Researcher: The most distinctive residue of this site is a tyrosine between the two cysteines of the target's redox motif. The target is a glutaredoxin domain-containing protein from a sponge (Porifera), and the binder is a 94-residue minibinder.

Target sequence: MAAKELVDKILKENKVAVFSKSYCPYCKMAKASLNETGVKYYLMEMEDRPDCDAIQNYLAQLTGGRTVPRVFIGGVCIGGGSETQEMQRSGELVAKLKEVGAL

Starting binder: QNLPSPEEVARLFFKRLEQWHQKLLAALRSGDRAGFEEVFRNMRDDLGIGEFPPEIQEKFSDEALGRLRTEADIDRFQRLRAADFREFLEVFFQ

Structure prediction before any mutation:
Amino acid sequence: MAAKELVDKILKENKVAVFSKSYCPYCKMAKASLNETGVKYYLMEMEDRPDCDAIQNYLAQLTGGRTVPRVFIGGVCIGGGSETQEMQRSGELVAKLKEVGAL
Amino acid sequence: QNLPSPEEVARLFFKRLEQWHQKLLAALRSGDRAGFEEVFRNMRDDLGIGEFPPEIQEKFSDEALGRLRTEADIDRFQRLRAADFREFLEVFFQ
């Protein structure tokens, strides 16, 4: 499955999705922030995938940034690890998750 | 959802950094400067340098890359960046 089709399917089927690499400190930050809410989310640890570069390229085209993590709520990118943590600390993360029906 | 500990993430990060160190040395030894520079840029991307604060990003700039000419330069770069990441991650994971 081409990277575009794979990512689009993931975003369509999951209210919350995180594209991540397991050794990335900011990816841990994003996941920890989401875990504090109790939300279930789709997680892709992509560093060992043969299509990792293709997925990151499509994520860059879609969001304007190639870095990981890329965090999506309701099919919309909210940013990376710092943005996710800031939203959690302010209460906006829980509010957004409730708005899209993920909580 | 299960998360690795801060210690495990740091261990994996430094393991990945060391793997890039060896790739840079191999690329330098090949004598292909354009190839060496591509490996450095791939390292920068793979380690997610763009998510780090500006003071760390600057140390991976194209200007910093231009100063890496010998194996000693690369070994020094590795030691300095590892120390920087160790200090940063200790605060980051508090």

How does the binder meet that tyrosine?

Modeller: All structures and binding effects here are computed, and none is a laboratory measurement. The tyrosine is target Y26, which lies with P25 against binder helix 5 and the loop after helix 2. Binder helices 1 and 2 meet target Y23, while the N-terminal tail runs past target K28.

Researcher: What does P4->L/F52->Y do?

Modeller: It is predicted to improve binding and becomes the parent sequence. In the binder's tail, L4 keeps the backbone hydrogen bond to target K28. Loop residue Y52 stays against target Y26 but no longer touches P25, and binder V9 gains contact with target Y23. Neither substitution can be credited alone.

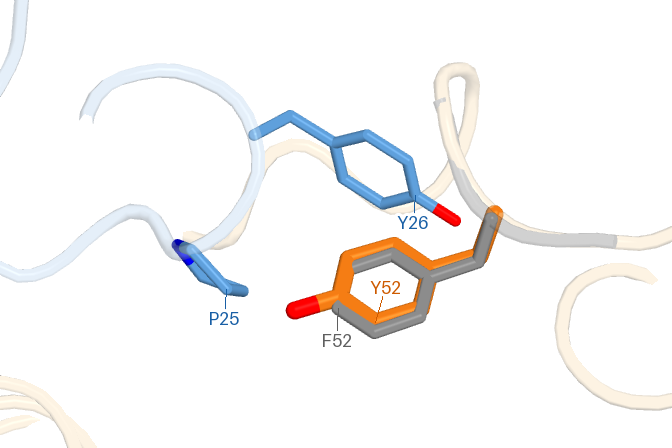
Binder F52->Y beside target P25 and Y26, with the old side chain gray, the new one orange and target residues blue. These views use one predicted model apiece and draw its polar contacts as dashes; some don't hold up in repeat predictions, and the text doesn't count them.

Researcher: And L12->V/D46->N?

Modeller: Predicted affinity is much lower. V12, in helix 1, still touches target Y23. In helix 2, N46 reduces a salt bridge with target K21 to a neutral hydrogen bond and keeps only its backbone bond to Y23. Binder R16 also loses its hydrogen bond to Y23, so a weakened polar network may be responsible.

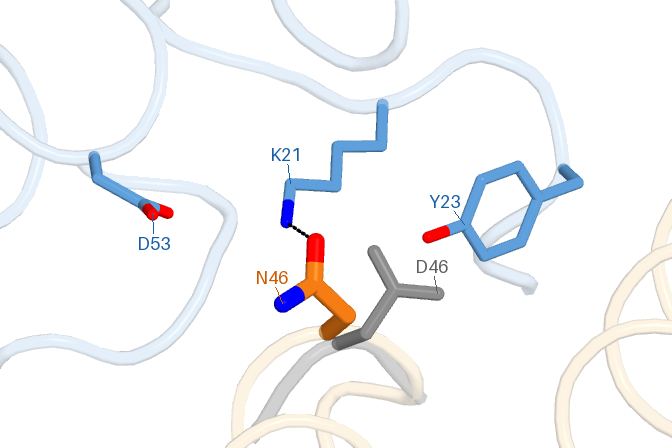
Binder D46->N with target K21, Y23 and D53.

Researcher: What about F13->A/E51->Q?

Modeller: This mutant comes out far behind in the prediction, with no reliable placement on the target. In the parent sequence, helix 1 residue F13 rests on target Y23, and loop residue E51 touches target Y26, hydrogen-bonds to T67 and pairs with R70. The substitutions remove a ring and a charge together.

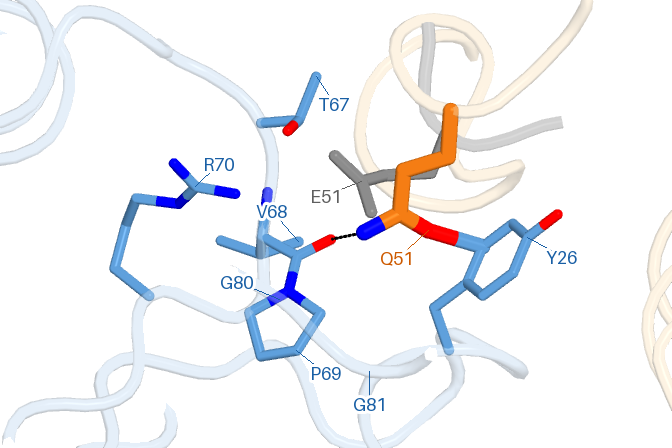
Binder E51->Q with target Y26, T67, V68 and R70 among its neighbours.

Researcher: Suppose the pair is E51->Q/F93->E.

Modeller: That is predicted to impair binding. Q51 gives up target T67 and R70, hydrogen-bonding instead to Y26 and the V68 backbone. In helix 5, E93 forms a salt bridge with target K28 but loses phenylalanine's contact with P25. An exposed ion pair may be poor compensation for nonpolar packing.

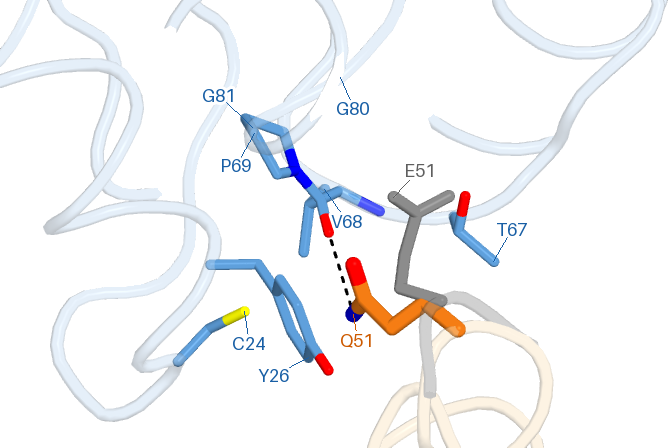
Binder E51->Q near target C24, Y26, T67 and V68.

Researcher: How does Y52->V/F92->L fare?

Modeller: It scores far below the parent sequence, and its computed position is uncertain. Both original rings lie against target Y26, with helix 5 residue F92 also covering P25 and M29. Smaller aliphatic side chains probably cover this patch less well.

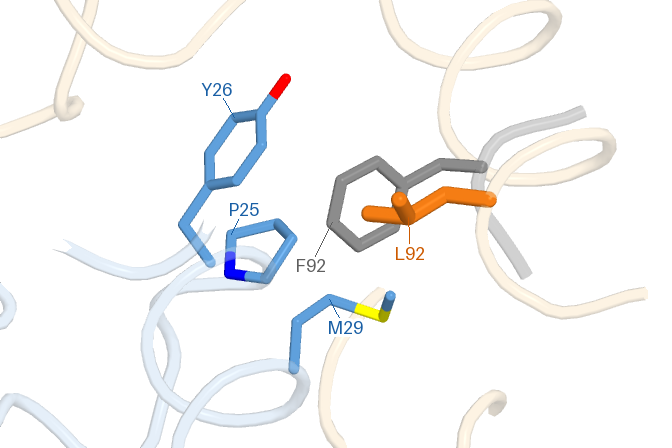
Binder F92->L with target P25, Y26 and M29.

Researcher: What happens with S5->Y/R16->M?

Modeller: Predicted affinity is lower. Tail residue S5 only grazes target K28, and Y5 finds no stable partner. In helix 1, M16 still leans on target Y23 but cannot supply arginine's hydrogen bond to it or the salt bridge to target D48, a plausible cause of the decline.

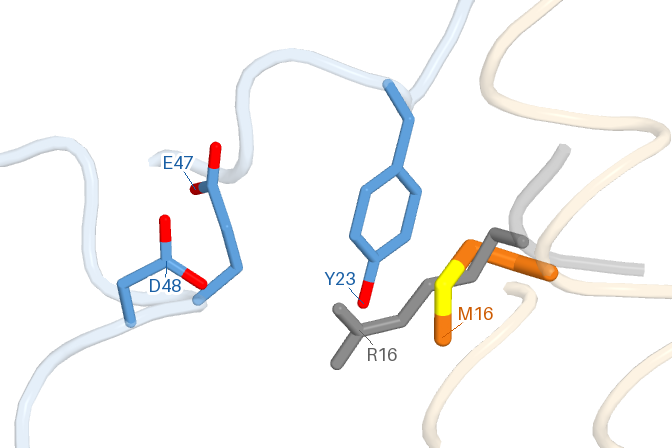
Binder R16->M with target Y23, E47 and D48.

Researcher: And G50->E/E51->D?

Modeller: This mutant comes out far ahead in the prediction and is the new parent sequence. E50 lies against target T67, which glycine scarcely reaches. D51 retains the contacts with Y26 and T67 and adds a backbone hydrogen bond to Y26. It loses the R70 salt bridge but also escapes the like charge of target E83. Binder L12 gains contact with target S22 too. The loop may simply fit better, though the two substitutions' contributions cannot be separated.

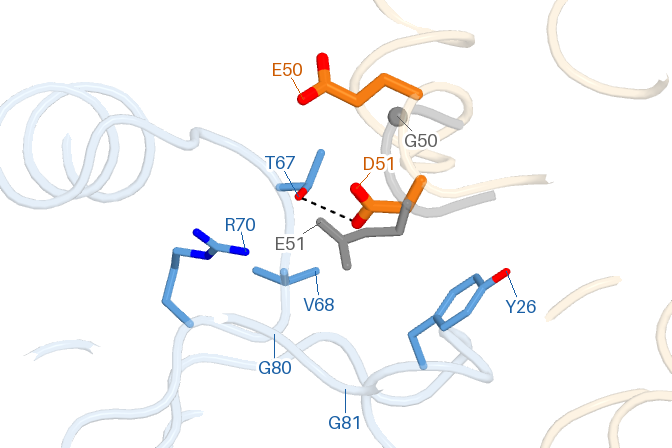
Binder G50->E/E51->D with target Y26, T67, V68 and R70 among the surrounding residues.

Researcher: What does R16->K/L89->E give?

Modeller: Much lower predicted affinity, and no dependable pose. Lysine keeps the charge but lacks the flat guanidinium group with which R16 can engage both target Y23 and D48. In helix 5, glutamate puts a charge where leucine meets the nonpolar target P25. Either could be costly.

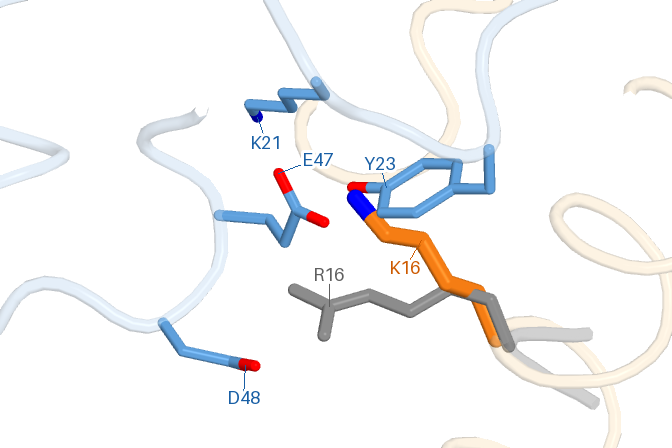
Binder R16->K laid onto the earlier design's pose, with target K21, Y23, E47 and D48.

Researcher: How about L12->V/D46->E?

Modeller: It is predicted to impair binding severely. V12 keeps target Y23 but loses S22. E46, though still acidic, loses the K21 salt bridge and the side-chain hydrogen bond to Y23. Farther away, binder Y52 leaves target Y26, suggesting a wider shift of the interface.

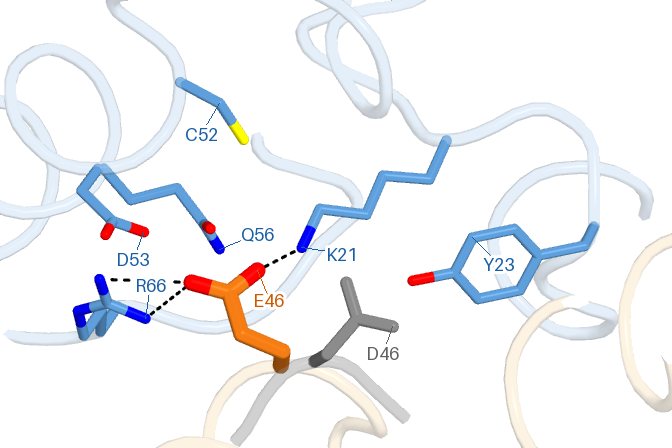
Binder D46->E with target K21, Y23, D53 and R66 among nearby residues.

Researcher: And L47->F/E50->N?

Modeller: The prediction puts it behind. In helix 2, F47 settles against target Y23, which leucine hardly touches. However, N50 loses its hold on target T67, and binder D51 stops packing against Y26. The added aromatic contact apparently does not offset a looser loop.

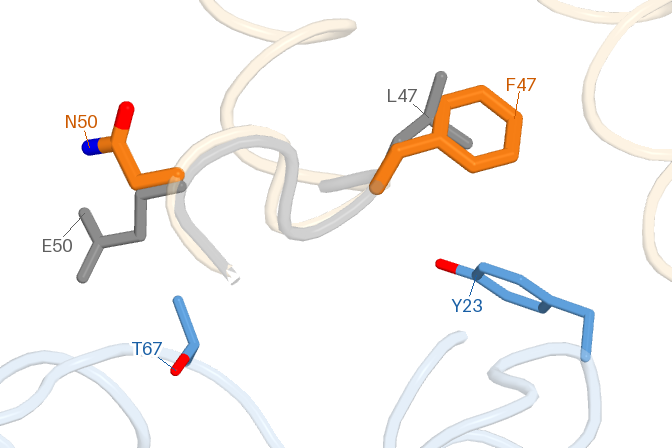
Binder L47->F/E50->N with target Y23 and T67.

Researcher: What of D51->E/K59->L?

Modeller: It scores below the parent sequence in the prediction. E51 keeps its packing and its hydrogen bond to target T67, but the backbone bond to Y26 disappears. Position 59, in helix 3, has no lasting target contact either way. That points toward position 51, although an indirect effect of L59 remains possible.

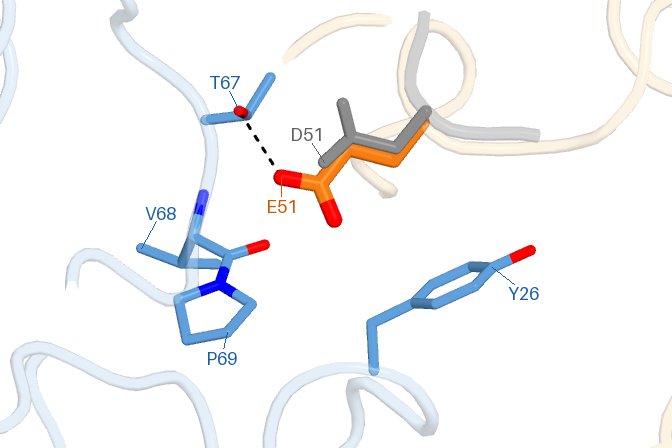
Binder D51->E with target Y26, T67, V68 and P69.

Researcher: What does F13->Y/D45->Y do?

Modeller: Predicted affinity falls steeply. Y13 keeps target Y23 and adds P25. In helix 2, Y45 still touches target R66 and removes a like charge near target D53, but forfeits the R66 salt bridge. That loss, or a poorly accommodated hydroxyl at position 13, may account for it.

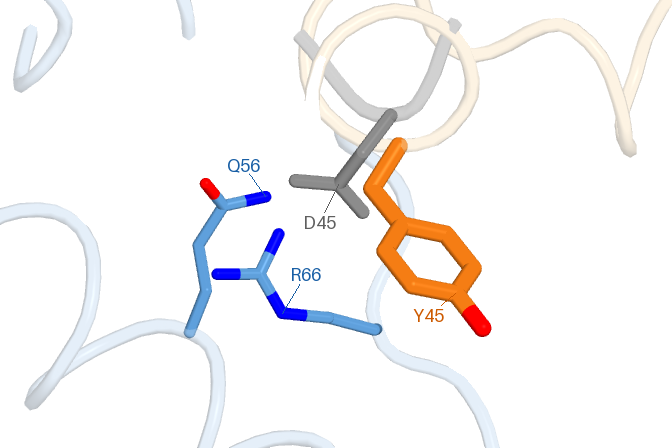
Binder D45->Y with target Q56 and R66.

Researcher: And F13->R/F92->M?

Modeller: This mutant comes out far behind, and the prediction cannot place it with confidence. It replaces the ring against target Y23 with a charged chain, and the ring over P25, Y26 and M29 with a flexible one. Both patches may need broad, rigid partners.

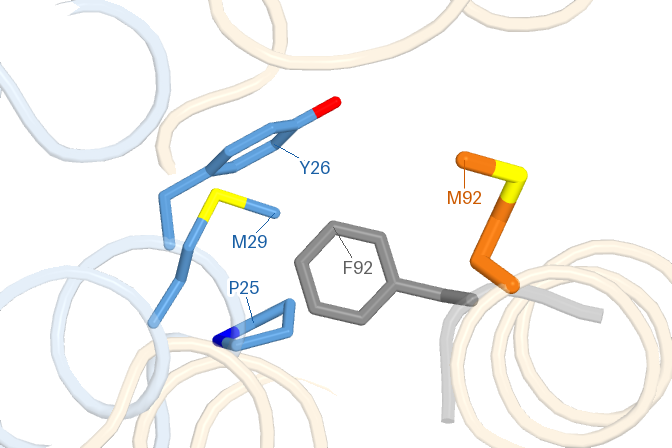
Binder F92->M laid onto the earlier design's pose, with target P25, Y26 and M29.

Researcher: How does L12->N/D51->N compare?

Modeller: It is predicted to impair binding. N12 touches target Y23 but loses S22. N51 keeps all of aspartate's contacts and adds a hydrogen bond to the target V68 backbone. The cost may lie in the lost charge or in making position 12 polar, since an extra bond need not compensate for either.

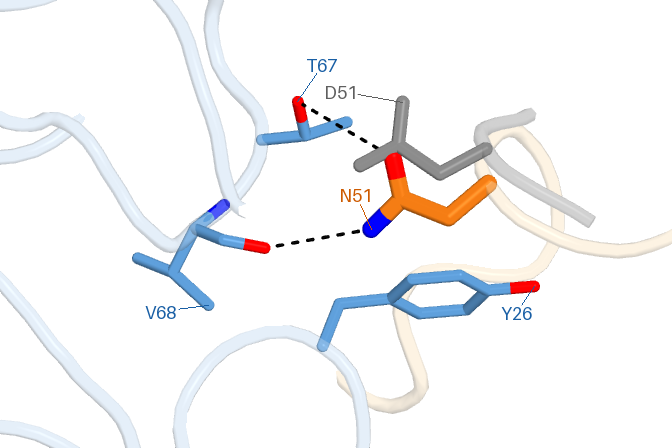
Binder D51->N with target Y26, T67 and V68.

Researcher: What about V9->W/Y52->L?

Modeller: Predicted affinity is far lower, and no convincing complex emerges. V9, in helix 1, fits between target Y23 and K28, where tryptophan may be too bulky. Leucine at 52 meanwhile removes a ring from target Y26.

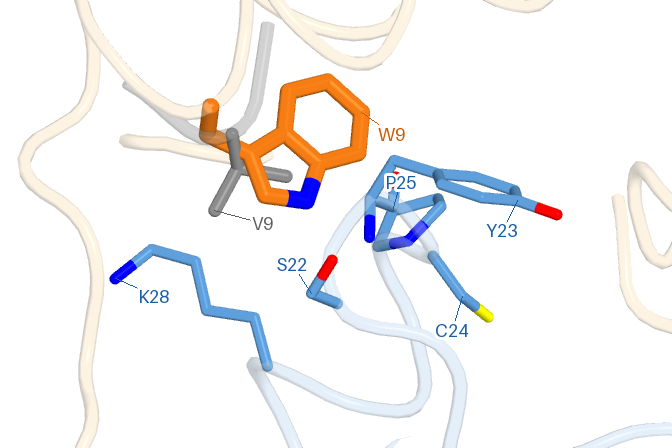
Binder V9->W with target S22, Y23, C24, P25 and K28.

Researcher: And R16->Y/D46->E?

Modeller: It comes out behind in the prediction. Y16 lies on target Y23 without hydrogen-bonding to it, and replaces the D48 salt bridge with a hydrogen bond. Here E46 preserves aspartate's bonds to K21 and Y23, so glutamate can make them, and the contacts point more toward the missing arginine.

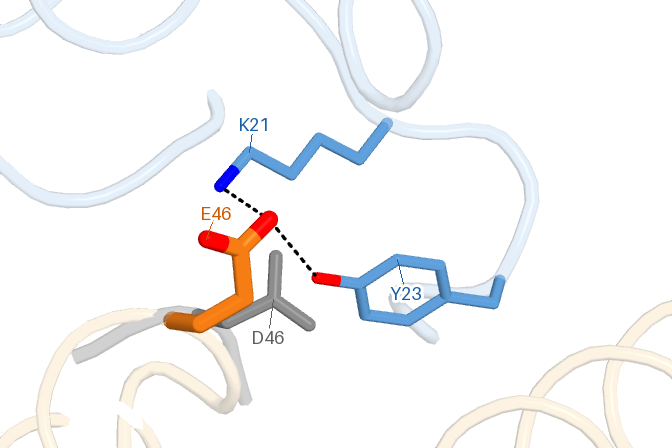
Binder D46->E with target K21 and Y23.

Researcher: What happens with L3->M/D51->E?

Modeller: Predicted affinity is lower. In the tail, M3 touches target K31 and A32 just as leucine does, and E51 keeps aspartate's contacts with Y26 and T67. The contacts do not explain this result, though both mutants that restore glutamate at 51 fall behind.

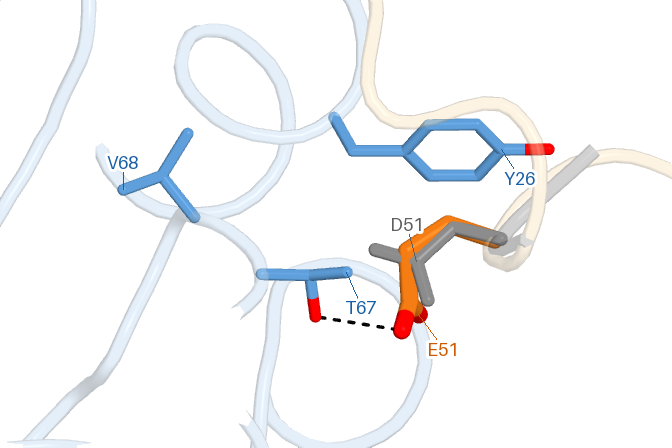
Binder D51->E with target Y26, T67 and V68.

Researcher: And E50->T/D51->K?

Modeller: It is predicted to impair binding greatly, leaving the pose unresolved. Threonine shortens the side chain that rests on target T67, while lysine puts a long, positive chain where aspartate fits against Y26 and T67. Reversing the charge near target R70 may contribute.

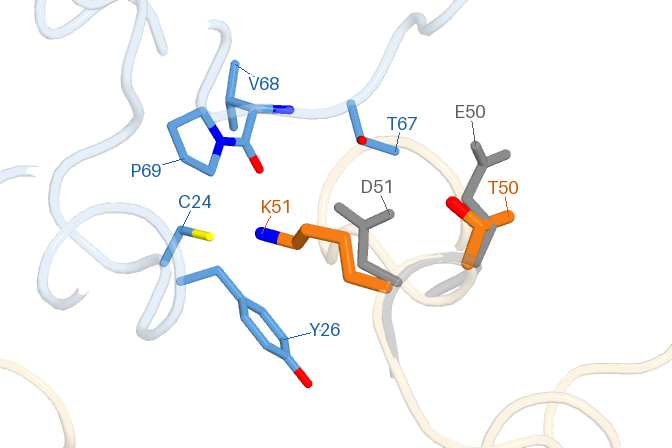
Binder E50->T/D51->K laid onto the earlier design's pose, with target C24, Y26, T67, V68 and P69.

Researcher: Which design is best overall?

Modeller: The one carrying P4->L/G50->E/E51->D/F52->Y. Its predicted binding is far above the starting binder's, and its interface is modelled with confidence.

Final binder: QNLLSPEEVARLFFKRLEQWHQKLLAALRSGDRAGFEEVFRNMRDDLGIEDYPPEIQEKFSDEALGRLRTEADIDRFQRLRAADFREFLEVFFQ

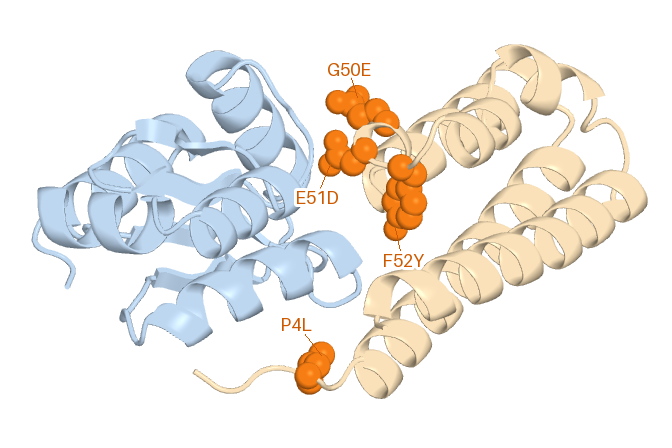
The whole final complex, with the target pale blue, the binder pale orange and side chains that differ from the start as orange spheres.

Researcher: What does this target want from a binder?

Modeller: Since the substitutions come in pairs, preferences at single positions are inferences. The predictions favor nonpolar and aromatic cover for target P25 and Y26, supplied by binder Y52, F88, L89, F92 and F93. Beside it, they favor a loop with glutamate at 50 against target T67 and a short acid at 51 against Y26 and T67.

Around target Y23, they favor a compact V9, leucine at 12, phenylalanine at 13 and arginine at 16, which also reaches target D48. Binder D45 and D46 complement target R66 and K21.

They disfavor removing the rings at 13, 52 or 92, putting acids against target P25, neutralizing those salt bridges, and lengthening or reversing the acid at 51. Even substitutions that keep a charge or add a contact can fall behind, so the predictions favor side chains that suit their site in length and shape as well as chemistry.